# Nanobody variants against Protein yippee-like

The target is Protein yippee-like, from saccharomyceta.

Target sequence: MGFRYTEYLDGQVYRCKKCGQHLTTHDDLMSKSFKGAMGTAYLFKKVVNIQEHEVVEKEMTTGKHLVCDITCGECTTTLGWKYIKAFEKQEKYKEDKYILEKYFMTAPRLSQQRFV

Starting nanobody sequence: EVQLVESGGGLVQPGGSLRLSCAASGFLGRFYWESWVRQAPGKGLEWIGRIFGSGGTEYNPSLKSLVTISRDNSKNTLYLQMNSLRAEDTATYYCAREDFDEWDRFYIWGQGTTVTVSS

Backbone model:
């Protein structure tokens, strides 16, 4: 893989707060009721333009999980994590879903610039 | 709270170039986005472009070939370089900071600097 490419998202887009890279859309938001290292975190069905790191086992208050940290594919800043496996049955809805910490992303905004 | 102060405006001949400055009282970069915006006499606001915390930029497509935004973090200053100026570039130029917590966000605005392009 000799070149990186960037996926452009349309609609209500969440962007990397550091570099403006497109990350996900409001249509992919599943929950606002999560917590990360920097406070509130959101669970999404799909996140793009990221780098996924090594899978690690973590013991969480909701049981054991396999997760990988995720960083922005453009500027490498920390964003959150991806759930790879949830060992508790009631937590399996998280598998293959993404956490973005609110601290690292913008609120959603339209993909096109607005001028007044 | 950050304050933004623009400078560098003045009278310039058509075809000329000018660099505007925006001094910030607080930190630039990291997780802040700043924009340049202008308002010609009797017209609405026109967005020129922005600089991200990372230093990357994004421009109004109609102005992209004429302007460059940059930042010097050691001086807490961002710049707007304008080239090939024409009479329609006569305007008051503002720098502004984006707010990330609101759908209908408000910029923290400077007081503006006036550029007049005239023979």
């Amino acid at each position: 893989m000799g070149f990186r490419y960037t996926e452009y998202l349309d609609g209500q887009v969440y962007r990397c707060k550091k570099c403006g890279q497109h990350l996900t859309t409001h249509d992919d938001l599943m929950s606002k009721s999560f917590k990360g290292a920097m406070g509130t975190a959101y669970l999404f069905k799909k996140v793009v333009n990221i780098q996924e790191h090594e899978v690690v086992e973590k013991e969480m208050t909701t049981g054991k999980h396999l997760v990988c940290d995720i960083t922005c594919g453009e500027c490498t800043t920390t964003l959150g994590w991806k759930y790879i496996k949830a060992f508790e049955k009631q937590e399996k809805y998280k598998e293959d879903k993404y956490i973005l910490e609110k601290y690292f992303m913008t609120a959603p905004r339209l993909s096109q610039q607005r001028f007044v | 709270e950050v304050q933004l102060v623009e400078s560098g405006g003045g009278l310039v001949q058509p075809g000329g170039s000018l660099r505007l400055s925006c001094a910030a009282s607080g930190f630039l970069g990291r997780f802040y986005w700043e924009s340049w915006v202008r308002q010609a006499p009797g017209k609405g606001l026109e967005w020129i472009g922005r600089i991200f915390g990372s230093g990357g930029t994004e421009y109004n497509p109609s102005l992209k070939s004429l302007v460059t935004i940059s930042r010097d973090n050691s001086k807490n200053t961002l710049y707007l370089q304008m080239n090939s100026l024409r009479a329609e570039d006569t305007a008051t130029y503002y720098c502004a900071r984006e707010d990330f917590d609101e759908w209908d966000r408000f910029y923290i605005w400077g007081q503006g600097t006036t550029v007049t392009v005239s023979s």

Every structure here, and every rise or fall in binding, is a computational estimate rather than a measurement.

## CDR2 and the neighbouring loops

Does the binder change R50Y raise binding?

Prediction: It doesn't; it lowers it sharply. Binder Arg50 hydrogen-bonds to target Gln113, despite lying near the like-charged target Arg15. With tyrosine there is no reliable pose, suggesting that arginine's polar reach outweighs the repulsion.

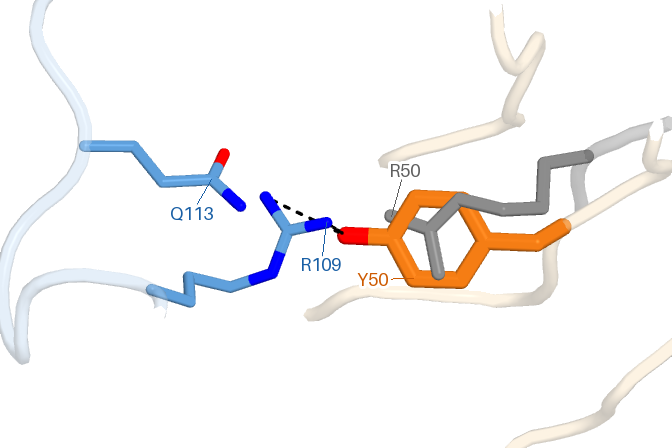
R50Y is shown with the old side chain in gray, the new one in orange, and target Arg109 and Gln113 in blue. Here and below, any dashes link polar atoms that lie close in one sampled model; the text follows the consensus of the predictions, so the two can differ.

True or false: R30D with F52H strengthens binding?

Prediction: False; binding gets much weaker. Binder Arg30 in CDR1 only grazes target Lys18, while binder Phe52 rests against target Cys19 and Gly20. The mutant cannot be placed with confidence, and neither change can be blamed alone.

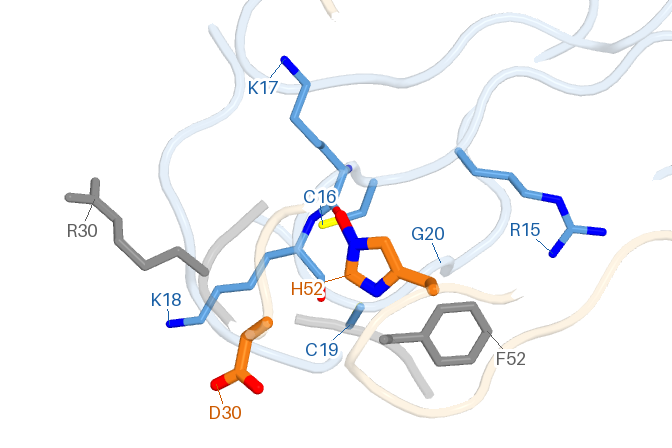
F52H and R30D appear beside target Arg15 through Gly20.

Should I prioritize F52Y when choosing binders to make?

Prediction: No; binding falls. Tyrosine keeps the ring that covers target Cys19 and Gly20, yet its pose is uncertain. The added hydroxyl may fit poorly there.

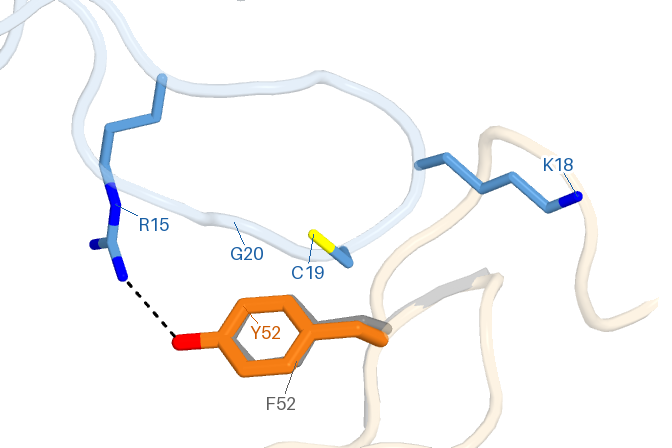
F52Y is shown with target Arg15, Lys18, Cys19 and Gly20.

Would the F52Q mutant bind less well than the current lead?

Prediction: Yes, far less well. A flexible polar side chain replaces the ring, and no dependable pose emerges. Target Cys19 and Gly20 probably prefer a flat, nonpolar partner.

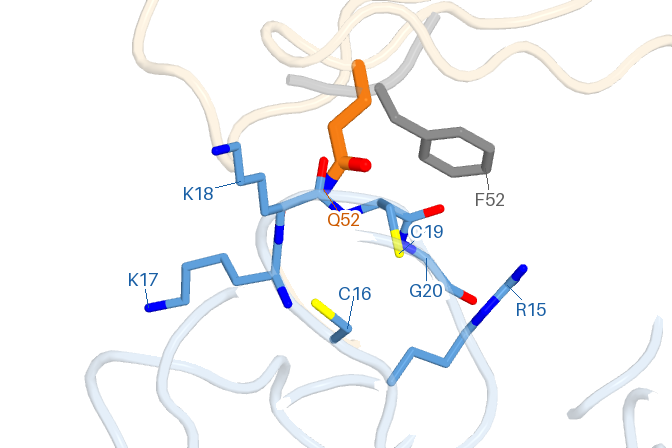
F52Q is overlaid on the earlier design's pose, beside target Arg15 through Gly20.

Does E58W raise binding?

Prediction: It doesn't; it lowers it greatly. Binder Glu58 forms a salt bridge with target Arg15, which neutral tryptophan cannot make. That loss is a plausible cause, though the mutant's placement is unresolved.

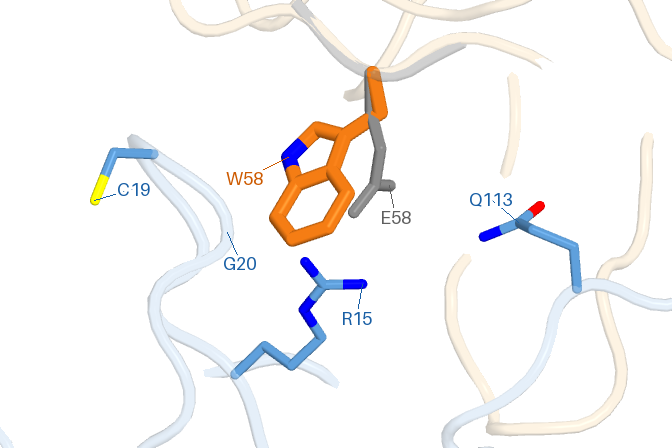
E58W is overlaid on the earlier design's pose, near target Arg15, Cys19, Gly20 and Gln113.

True or false: R30W with R105E strengthens binding?

Prediction: False; binding gets much weaker. Binder Arg30 and CDR3's Arg105 only brush target Lys18 and Arg109, respectively. The mutant has no trustworthy pose, and such light contacts do not explain the drop.

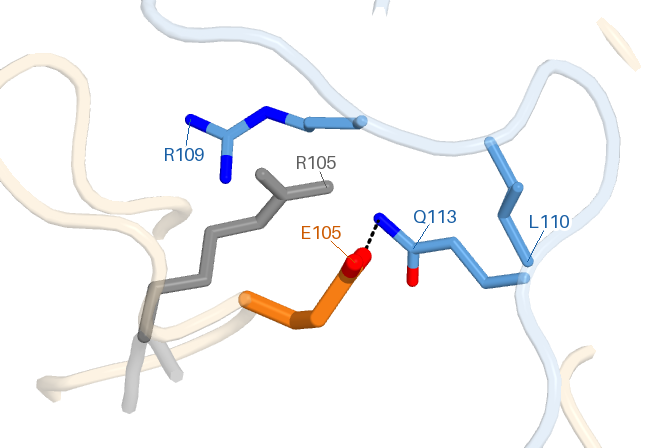
R105E is shown with target Arg109, Leu110 and Gln113.

Should I prioritize G53P?

Prediction: Yes; binding rises, and this mutant becomes the current lead. Binder Gly53's backbone hydrogen bond with target Lys18 gives way to proline packing against that residue. Binder Ser54 gains a hydrogen bond to the same lysine's backbone, while binder Phe31 leaves target Lys17 and Lys18. Proline may help by stiffening the CDR2 turn.

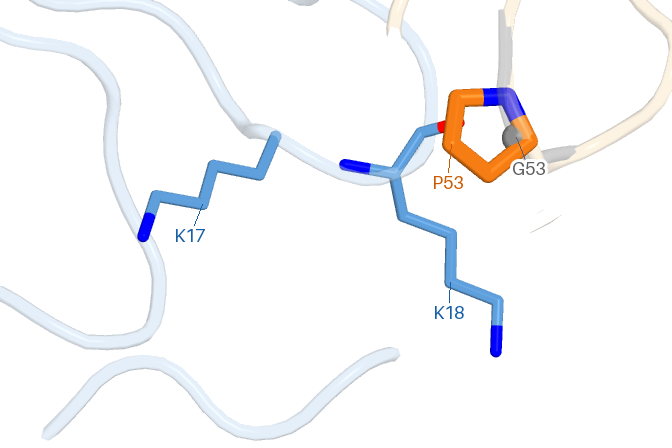
G53P appears beside target Lys17 and Lys18.

## CDR3 and the target's C-terminal stretch

Would a mutant with F100L and R105P bind less well than the current lead?

Prediction: No, it would bind far better, and both changes carry forward. Binder Leu100 keeps phenylalanine's packing against target Lys17 and Thr106 and its backbone hydrogen bond with target Ala107. Binder Pro105 meets target Arg109, where arginine has no steady contact, and binder Phe31 now touches target Lys17, Lys18 and Tyr103. A better-seated loop or less positive charge could help, but neither change is tested alone.

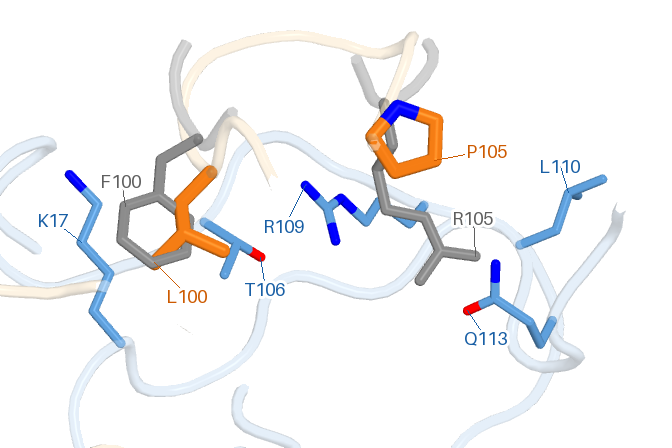
F100L and R105P are shown with target Lys17, Thr106 and Arg109.

Does D99A raise binding?

Prediction: It doesn't; it lowers it. The backbone hydrogen bond to target Arg109 survives, so local contacts leave the drop unexplained. Binder Trp47 gains target Arg114, but binder Phe31 and Leu45 lose packing, hinting at an indirect effect.

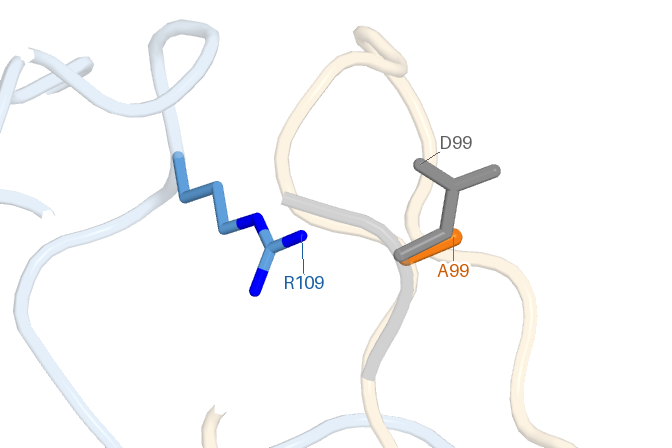
D99A appears beside target Arg109.

True or false: E98S strengthens binding?

Prediction: False; binding gets much weaker. Binder Glu98 forms a salt bridge with target Arg109, whereas serine merely grazes target Leu110. The pose shifts, and binder Asp99 loses its backbone hydrogen bond to target Arg109. The charge pair likely anchors CDR3.

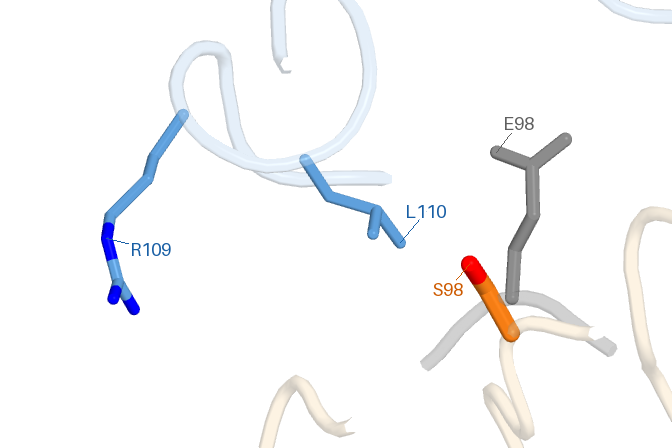
E98S is shown with target Arg109 and Leu110.

Should I prioritize F106S?

Prediction: Yes; binding rises, and the change joins the current lead. Neither side chain contacts the target steadily. Elsewhere, binder Ser35 and Ala96 gain packing against target Phe115, and binder Trp47 against target Arg114, while binder Leu45, Asp99 and Leu100 give up contacts. Removing the ring may let the target's tail settle differently.

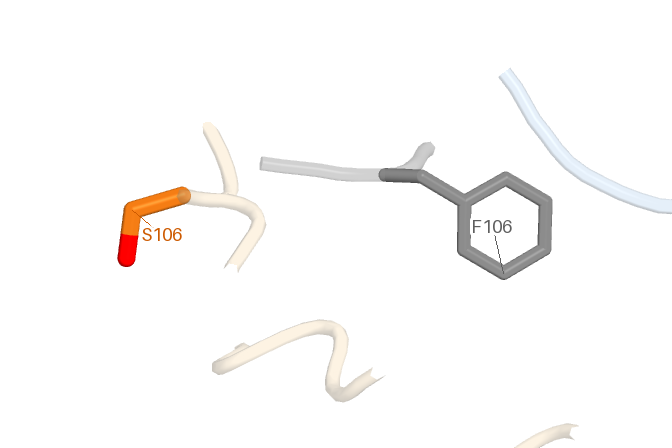
F106S is shown with the old binder laid onto the new pose and no target residue near enough to draw.

Would the Y107D mutant bind less well than the current lead?

Prediction: Yes, far less well. Binder Tyr107 lies against target Phe115 and Val116. Aspartate instead forms a salt bridge with target Arg114, the pose shifts, and CDR1 loses contacts with target Tyr103 and Lys17. The new charge pair apparently cannot replace the hydrophobic packing.

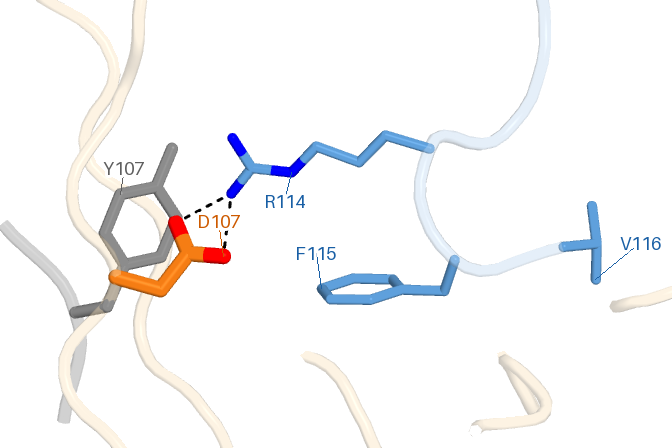
Y107D appears beside target Arg114, Phe115 and Val116.

## CDR2 along target Arg15 to Gly20

Does E58W raise binding when made in the current lead?

Prediction: It doesn't; it lowers it sharply. The salt bridge to target Arg15 disappears, tryptophan finds no lasting contact, and binder Trp47 leaves target Arg114. The same outcome in two backgrounds suggests that this site needs an acid.

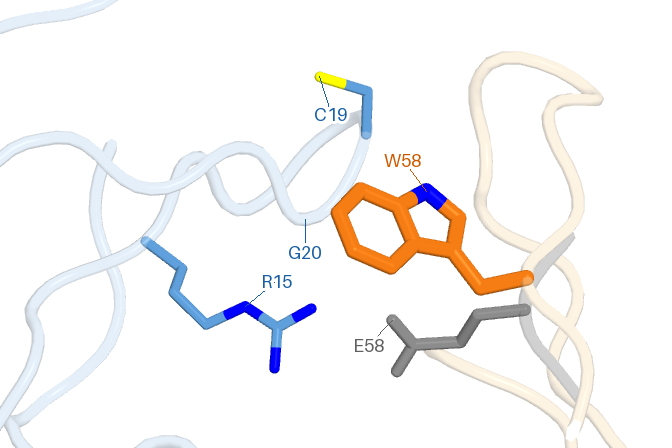
E58W is shown with target Arg15, Cys19 and Gly20.

True or false: S54F strengthens binding?

Prediction: False; binding gets much weaker. Phenylalanine keeps the backbone-to-backbone hydrogen bond with target Lys18 and touches target Cys19 and Cys75. However, serine's side-chain hydrogen bond and packing with that lysine are lost, and they probably matter more than added bulk.

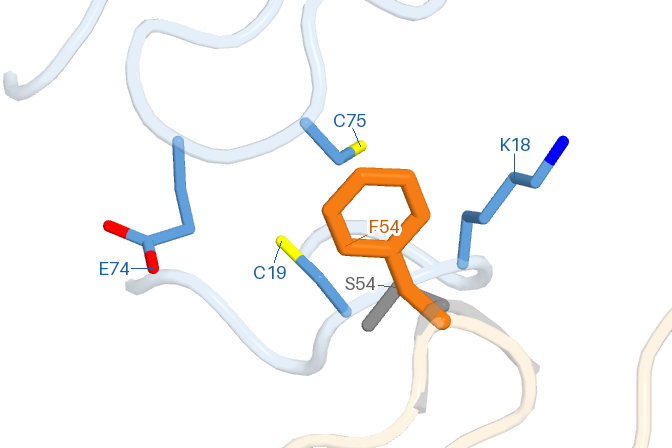
S54F appears with target Lys18, Cys19, Glu74 and Cys75.

## Around target Phe115 and Val116

Should I prioritize S35R?

Prediction: No; binding falls. Binder Ser35 in CDR1 sits against target Phe115, whereas arginine hydrogen-bonds to the backbone of target Val116. Binder Ala96 and Trp109 also lose target Phe115, suggesting that the long side chain crowds out the ring.

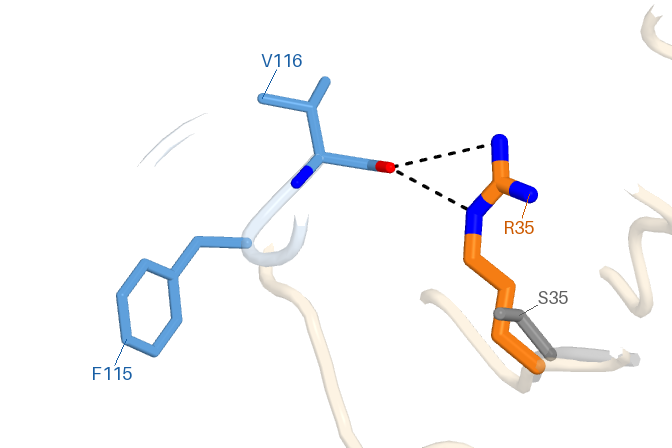
S35R is shown with target Phe115 and Val116.

Would a mutant with P105A and Y107D bind less well than the current lead?

Prediction: Yes, less well. Binder Pro105's light touch on target Arg109 vanishes, as does binder Tyr107's packing against target Phe115 and Val116. The shifted pose gains contacts with target Arg109 and Gln113 but loses others with target Tyr103 and Lys17. Y107D is the likelier cause, since alone it does even more harm.

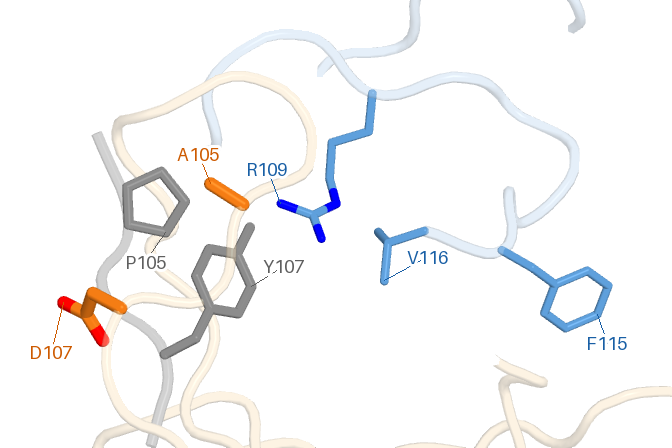
Y107D and P105A appear with target Arg109, Phe115 and Val116.

## The whole interface

The best design overall carries G53P, F100L, R105P and F106S. It is predicted to bind far better than the start, with a confidently modelled interface.

Final sequence: EVQLVESGGGLVQPGGSLRLSCAASGFLGRFYWESWVRQAPGKGLEWIGRIFPSGGTEYNPSLKSLVTISRDNSKNTLYLQMNSLRAEDTATYYCAREDLDEWDPSYIWGQGTTVTVSS

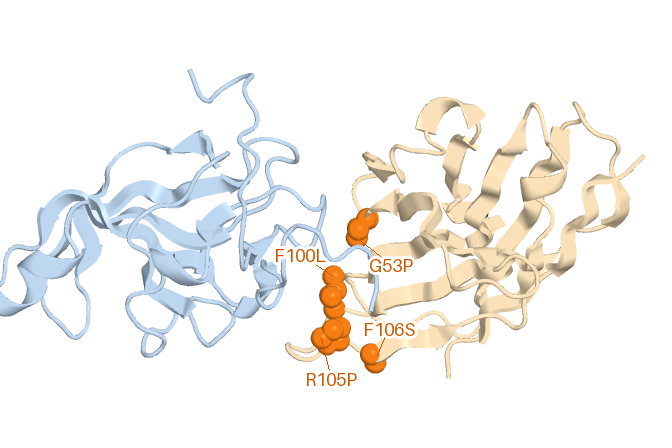
The final complex shows the target in pale blue, the binder in pale orange, and side chains that differ from the start as orange spheres.

The predictions favor acids at binder positions 58 and 98, paired with target Arg15 and Arg109. Along target Lys18 to Gly20, they favor the binder's nonpolar Phe52, rigid Pro53 and small, hydrogen-bonding Ser54. The target's hydrophobic tail suits an aromatic binder Tyr107, with small residues at binder positions 35 and, indirectly, 106. Binder Leu100 and Pro105 are supported only as a pair, and Arg50 and Asp99 appear worth keeping. Binder Trp33 and Trp103 pack broadly in the model but are never varied.

The predictions argue against breaking either salt bridge, adding polarity at binder position 52, adding bulk at 35 or 54, or trading the ring at 107 for an acid.